Side-chain changes in an antibody Fv modelled against a Paenibacillus KTSC domain

A phenylalanine on a strand near the amino terminus is the most distinctive residue of the site considered here, on a KTSC domain-containing protein from Paenibacillus. Every structure and outcome below is a prediction, with no binding measurements behind it.

Target sequence: MKPNMLFIGSKQIDYVQYDEASGQLYIHYATGRTDAYCSVSPHWYERLLHSENRYDDVVQLTVRSRSESSDQRAVSVDRGSRSN

Starting Fv: VH: QVQLTESGPGLVAPSQSLSITCTVSGFSLTNAIVHWVRQPPGKGLEWLVVILPPDFTAYNSALKSRLSISKDNSKSQVFLKMNSLQTDDTAMYYCARRGLFEYWGQGTTLTVSS VL: DIELTQSPATLSVTPGDSVSLSCRASQSVGRLLHWYQQKSHESPRLLIKYADHRISGIPSRFSGSGSGTDFTLSINSVETEDFGMYFCQQIYSTPFTFGGGTKLEIK

Modelled complex:
Amino acid sequence: MKPNMLFIGSKQIDYVQYDEASGQLYIHYATGRTDAYCSVSPHWYERLLHSENRYDDVVQLTVRSRSESSDQRAVSVDRGSRSN
Amino acid sequence: QVQLTESGPGLVAPSQSLSITCTVSGFSLTNAIVHWVRQPPGKGLEWLVVILPPDFTAYNSALKSRLSISKDNSKSQVFLKMNSLQTDDTAMYYCARRGLFEYWGQGTTLTVSS
Amino acid sequence: DIELTQSPATLSVTPGDSVSLSCRASQSVGRLLHWYQQKSHESPRLLIKYADHRISGIPSRFSGSGSGTDFTLSINSVETEDFGMYFCQQIYSTPFTFGGGTKLEIK
Repeated sequence: MKPNMLFIGSKQIDYVQYDEASGQLYIHYATGRTDAYCSVSPHWYERLLHSENRYDDVVQLTVRSRSESSDQRAVSVDRGSRSN
Repeated sequence: QVQLTESGPGLVAPSQSLSITCTVSGFSLTNAIVHWVRQPPGKGLEWLVVILPPDFTAYNSALKSRLSISKDNSKSQVFLKMNSLQTDDTAMYYCARRGLFEYWGQGTTLTVSS
Repeated sequence: DIELTQSPATLSVTPGDSVSLSCRASQSVGRLLHWYQQKSHESPRLLIKYADHRISGIPSRFSGSGSGTDFTLSINSVETEDFGMYFCQQIYSTPFTFGGGTKLEIK
């Protein structure tokens, strides 16, 4: 059974959440900001699960999304304060 | 000040269900990550489940068939339910806040005994 | 599930000694490992997050190191208040498993 969240633990990115049904990946930053990336394949997320450097893989996704398609473009989601 | 407080039935007969509540204060539950962890007497810690915004959950797969987690943001409460209790479910049950487990409640004891 | 093996199970020392506690993971968890102290009849207390980041309010005699599969908690000059149980936890993948613990006790 595939987990729906993965800790990244870098200074910039806390964790990510993946919704396989929608193909959306949510990136939760240490600042409390959340960005959403669409059209993230289950195979890409599976490789992230086993990655030795999750931070680099997530950053690479964000860079690739900017160069390839607006369908994968980041959407900032304001879900409230940084209380957690 | 951040606080988490567990409350539960204390003593439950085998085959019955557990329902325990984590009441939180000092932060908004809407944007919070809350975990449940248990510790049998004299033994180690076992992670059970997490609920995170907006309503995502992840369960310990060994217990998933018997566990459910939910919350009521307006009451600042997180609820843990466990069915089909057995004597080896006897433990201290803790709730803990955030993915870093920085804040823990004091725990509530569950004894499963006939 | 990722197993965490802590050693030794018990470590008997005199106040003033320096000690190292080991936590080994069955597969790489990167740096996604936490260390806890638990005194008798108390909730666990987070000491070190992400392998080596000491939590605010934790004495500087505590330090963490390691990555991948091998992790160490070090306590320089153990004080009487340090006796108790120490647990590691991986937060790399669910279930977020804990090690079996090391009991630090007075010799």

Numbering is sequential along each chain. Binder residues are labelled heavy or light, and all others belong to the target. Each variant is made from, and compared with, the best design so far, called the incumbent. At first this is the starting Fv, whose placement on the target is uncertain.

Light p.Tyr92Gln is predicted to bind worse. It replaces an aromatic ring in CDR-L3 with a flexible amide, but neither design docks reliably, so no contact can account for the difference.

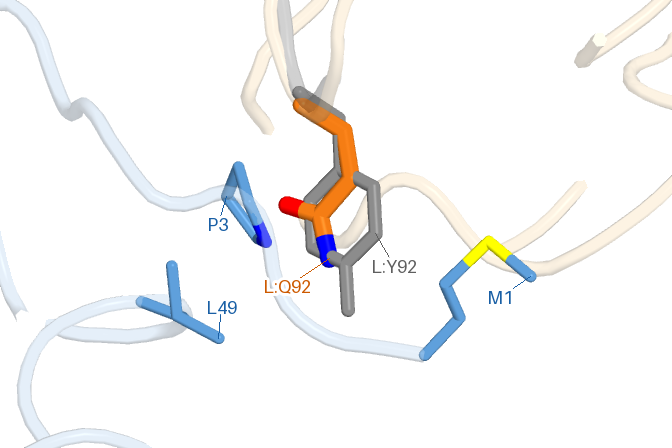
Light p.Tyr92Gln near target Met1, Pro3 and Leu49, with the old binder laid onto the new pose, the old side chain gray, the new one orange and target residues blue. In every panel, a dashed line is a polar contact in that particular model; the text goes by what most predictions agree on, which may be fewer bonds.

Heavy p.Asn31Asp/p.Phe56Gln comes out behind in the prediction. CDR-H1 gains a negative charge and CDR-H2 loses a ring. The pose remains unresolved, and the two effects cannot be separated.

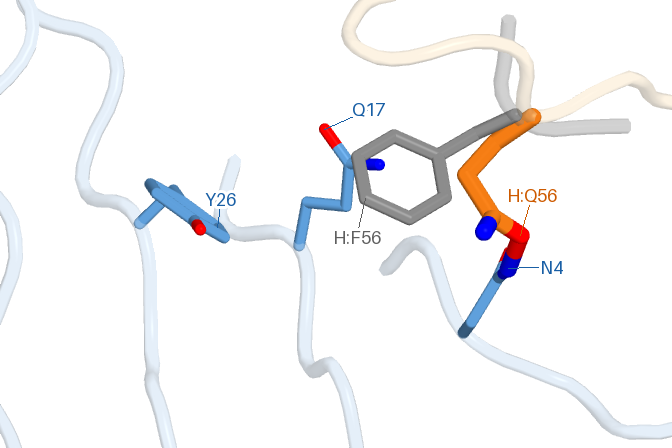
Heavy p.Phe56Gln with target Asn4, Gln17 and Tyr26.

Light p.Phe96Gly is predicted to weaken binding. Removing this side chain may leave a cavity or loosen CDR-L3, although there is no dependable pose to check either idea against.

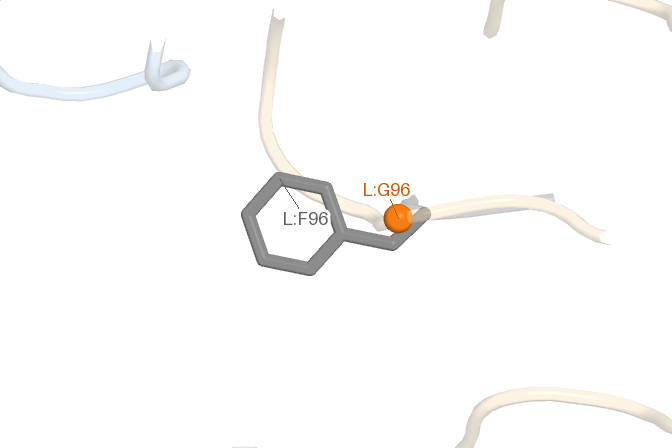
Light p.Phe96Gly, with the old binder laid onto the new pose and no target residue close enough to draw.

Heavy p.Pro54Glu ranks worse. A rigid, nonpolar CDR-H2 residue becomes flexible and charged, and the Fv still finds no settled position on the target.

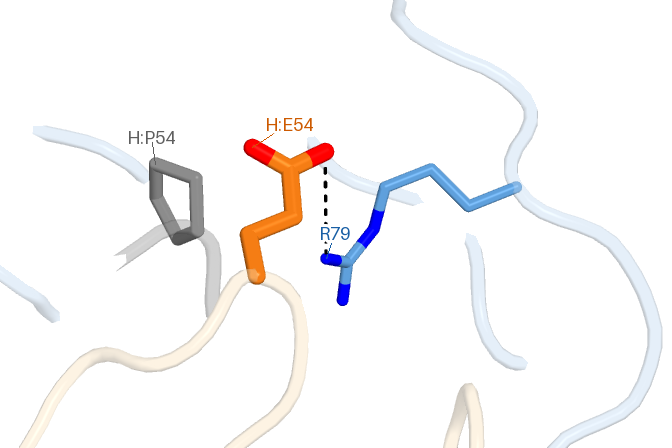
Heavy p.Pro54Glu with target Arg79.

Heavy p.Ser28Tyr ranks about level with the incumbent. The new CDR-H1 ring makes no consistent contact with the target, and the starting Fv stays in place.

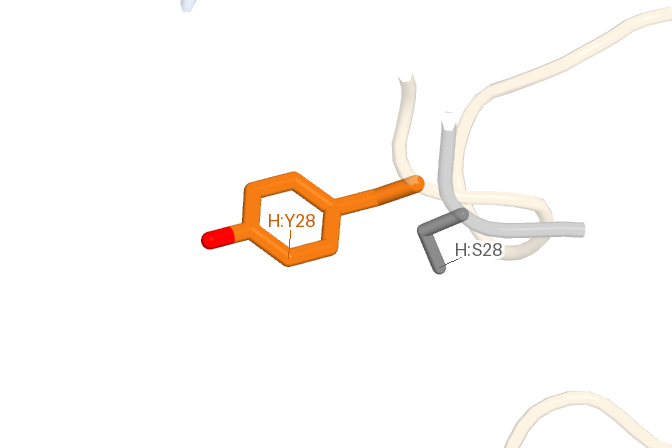
Heavy p.Ser28Tyr, with no target residue close enough to draw.

With heavy p.Ile33Leu and light p.Gly30Ser, the modelled interaction gets stronger, and this variant becomes the incumbent. A defined pose now appears. Heavy Leu33, in CDR-H1, rests against Phe7 and Tyr15, while light Ser30, in CDR-L1, hydrogen-bonds to the backbone of Glu52. Leucine branches farther from the main chain than isoleucine and may fit the rings better, and serine supplies a hydroxyl that glycine lacks. Neither change is tested alone, so they share the credit.

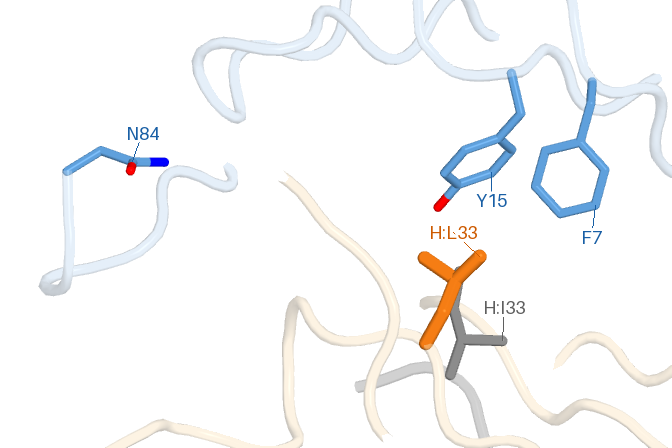
Heavy p.Ile33Leu with target Phe7, Tyr15 and Asn84.

Heavy p.Pro53Thr with light p.Tyr92Arg is predicted to bind much worse. In the incumbent, the heavy Pro53 backbone hydrogen-bonds to Gln17. Light Tyr92 bonds to the main chain of His50 and Ser51, lies against Arg54, and bonds to that arginine through its own backbone. The variant has no reliable pose. A second positive charge beside Arg54 could be unfavorable, and the earlier setback with glutamine also suggests that the ring matters, but the threonine may contribute.

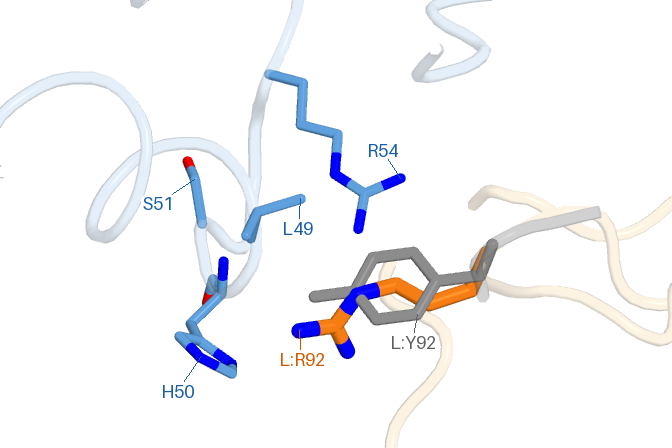
Light p.Tyr92Arg with target Leu49, His50, Ser51 and Arg54.

Light p.His53Asp leaves predicted binding essentially unchanged and is not kept. This CDR-L2 histidine only grazes Lys11, and the aspartate forms no lasting contact despite its complementary charge.

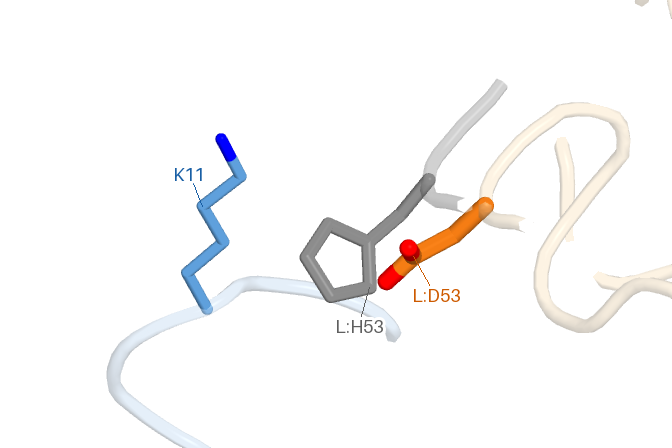
Light p.His53Asp with target Lys11.

Heavy p.Leu52Val with light p.Phe96Ile comes out far behind in the prediction. Heavy Leu52 in CDR-H2 had nestled against Met5, Tyr15 and Gln17, and light Phe96 against Phe7. With the smaller residues, the pose becomes uncertain. They probably fail to fill the same space, which would agree with the result for glycine at light 96, though neither is isolated here.

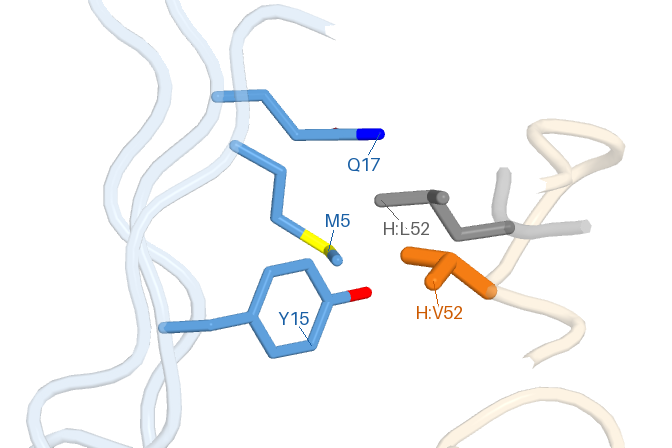
Heavy p.Leu52Val with target Met5, Tyr15 and Gln17.

Heavy p.Pro54Glu, now made on the current incumbent, ranks much worse. The proline has no persistent target contact, yet glutamate leaves the complex without a defined pose. Lost contacts at this position do not explain the result; the charge may be poorly accommodated.

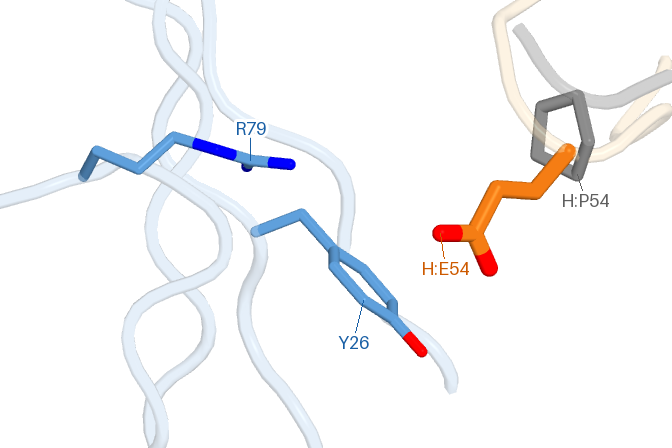
Heavy p.Pro54Glu with target Tyr26 and Arg79.

Heavy p.Ala58Asp is predicted to strengthen binding greatly and is carried forward. The alanine, in CDR-H2, only brushes Asn4 and Met5. Aspartate fits against Pro3 and Asn4 and hydrogen-bonds to the Asn4 side chain and to the backbone of Asn4 and Met5. A short carboxylate is well suited to accepting bonds from exposed amide groups, which likely anchors this end of the target. Elsewhere, light His53 settles against Lys11 and heavy Leu52 loses Tyr15.

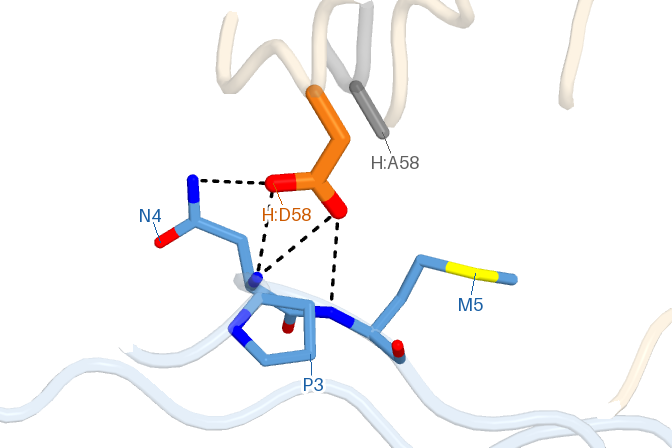
Heavy p.Ala58Asp with target Pro3, Asn4 and Met5.

Heavy p.Pro54Phe with light p.Ile91Leu comes out ahead in the prediction and becomes the incumbent. Where proline had only skimmed Gln17 and Arg79, heavy Phe54 meets the ring of Tyr26. Light 91, in CDR-L3, contacts Phe7 both before and after. Heavy Pro53 gains His28 and heavy Leu100 gains Asp14, while light Leu32 loses Phe7. The aromatic contact is a plausible source of the gain, and suggests that heavy 54 prefers a nonpolar side chain to an acid, but the leucine may also help.

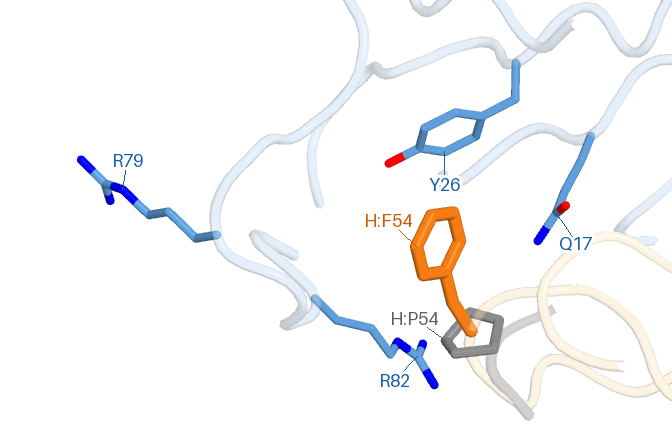
Heavy p.Pro54Phe with target Gln17, Tyr26, Arg79 and Arg82.

With heavy p.Asp58Asn and light p.His53Glu, the modelled interaction gets weaker. Heavy Asn58 keeps a hydrogen bond to Asn4 but gives up the backbone bonds and the close fit against Pro3 and Asn4. Light Glu53 only skirts Gly9 and Lys11. Heavy Leu52 loses Asn4 and heavy Leu100 loses Asp14, although heavy Phe56 gains Gln17 and light Leu32 regains Phe7. Since an acid at light 53 made little difference earlier, the likelier cause is the exchange of a charged acceptor oxygen at heavy 58 for an amide donor.

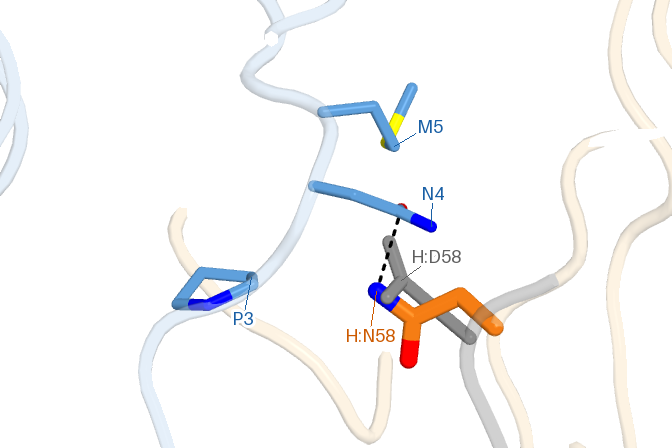
Heavy p.Asp58Asn with target Pro3, Asn4 and Met5.

Heavy p.Arg98Met is predicted to bind better and is retained. Both arginine and methionine at this CDR-H3 position make only glancing contact with Phe7. The new contacts lie elsewhere: heavy His35 with Phe7, heavy Leu100 with Lys11, and heavy Phe101 with Ala30. Removing a bulky charge beside the hydrophobic patch may let these neighbors sit closer.

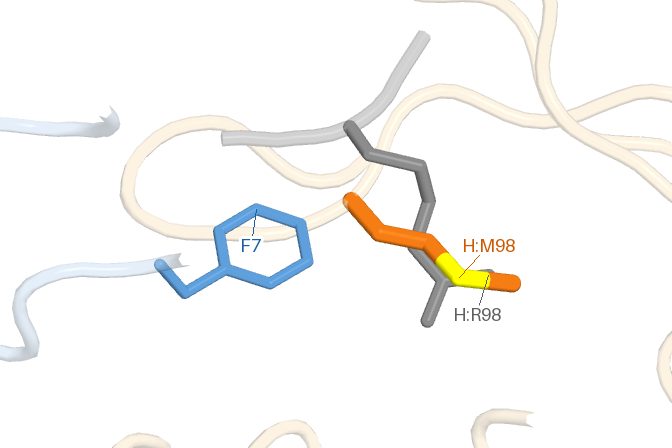
Heavy p.Arg98Met with target Phe7.

Heavy p.Asn31Val/p.Thr57Ala ranks roughly the same as the incumbent, which stands. Heavy 31 still hydrogen-bonds to Tyr15, and heavy 57 to Asn4, each through the binder's backbone, which probably explains the tolerance. Heavy Val31 adds contact with His28 and Arg79, while heavy Leu33 loses Phe7.

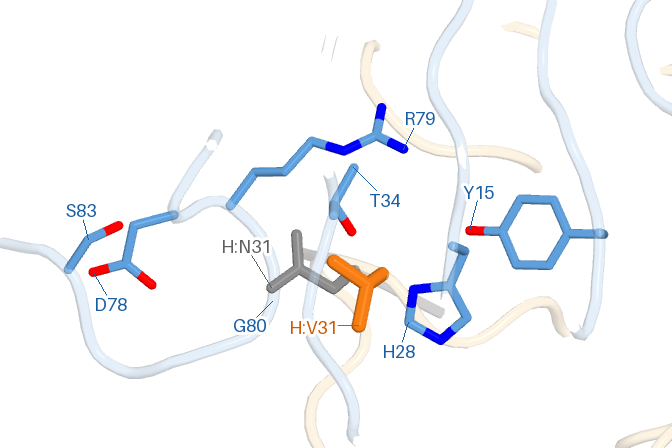
Heavy p.Asn31Val with target Tyr15, His28, Asp78 and Arg79 among the residues drawn.

Heavy p.Pro53Val/p.Phe101Leu makes little difference to predicted binding and is not adopted. Heavy Val53 preserves the backbone bond to Gln17, so proline is not essential for it. Heavy Leu101, in CDR-H3, no longer holds the contact with Ala30, heavy Leu33 loses Phe7, and heavy Phe56 loses Asn4. These losses are either minor or offset in a way the contacts do not reveal.

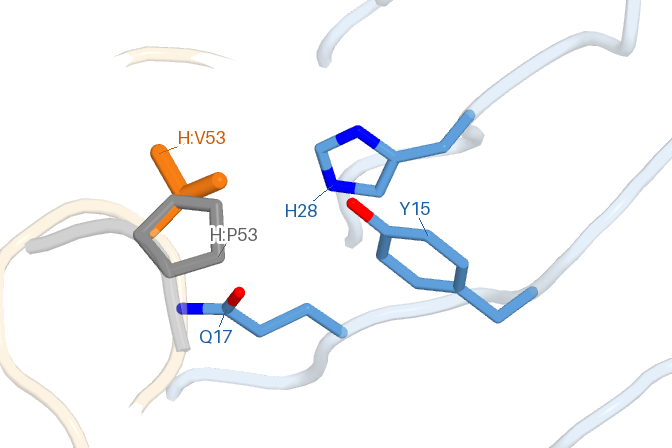
Heavy p.Pro53Val with target Tyr15, Gln17 and His28.

The best design overall carries heavy p.Ile33Leu/p.Pro54Phe/p.Ala58Asp/p.Arg98Met and light p.Gly30Ser/p.Ile91Leu. It is predicted to bind far better than the starting Fv, and its interface is modelled with confidence.

Final Fv: VH: QVQLTESGPGLVAPSQSLSITCTVSGFSLTNALVHWVRQPPGKGLEWLVVILPFDFTDYNSALKSRLSISKDNSKSQVFLKMNSLQTDDTAMYYCARMGLFEYWGQGTTLTVSS VL: DIELTQSPATLSVTPGDSVSLSCRASQSVSRLLHWYQQKSHESPRLLIKYADHRISGIPSRFSGSGSGTDFTLSINSVETEDFGMYFCQQLYSTPFTFGGGTKLEIK

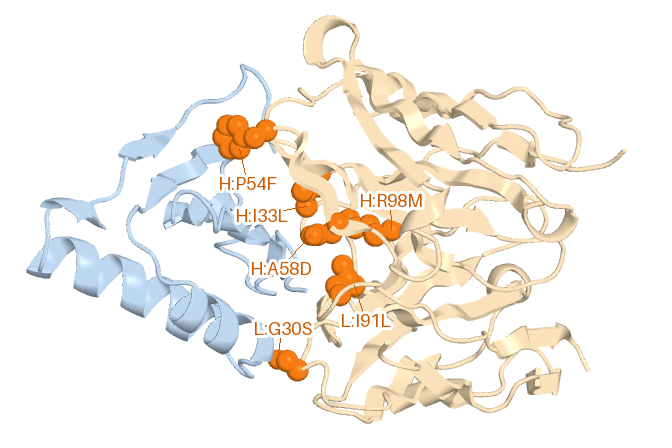
The whole final complex, with the target pale blue, the binder pale orange and side chains that differ from the start shown as orange spheres.

For this target, the predictions favor enclosing Phe7 with heavy Leu33 and His35 and light Leu91 and Phe96, with an uncharged methionine nearby at heavy 98. They also favor aspartate at heavy 58 to accept hydrogen bonds from Asn4 and Met5. Leucine at heavy 52 covers Asn4, Met5 and Gln17, a ring at heavy 54 meets Tyr26, and heavy Leu100 reaches Lys11, Asp14 and Ala30. In the light chain, tyrosine at 92 engages His50, Ser51 and Arg54, and serines at 28 and 30 offer hydroxyls to Glu52. Heavy 31, 53 and 57 bond through their backbones and appear more permissive, while acids at light 53 bring no predicted gain.

The predictions argue against glutamate at heavy 54 and against removing the ring at light 92 or 96. On the weaker evidence of paired changes, they also disfavor shortening heavy Leu52 or replacing the heavy Asp58 carboxylate with an amide.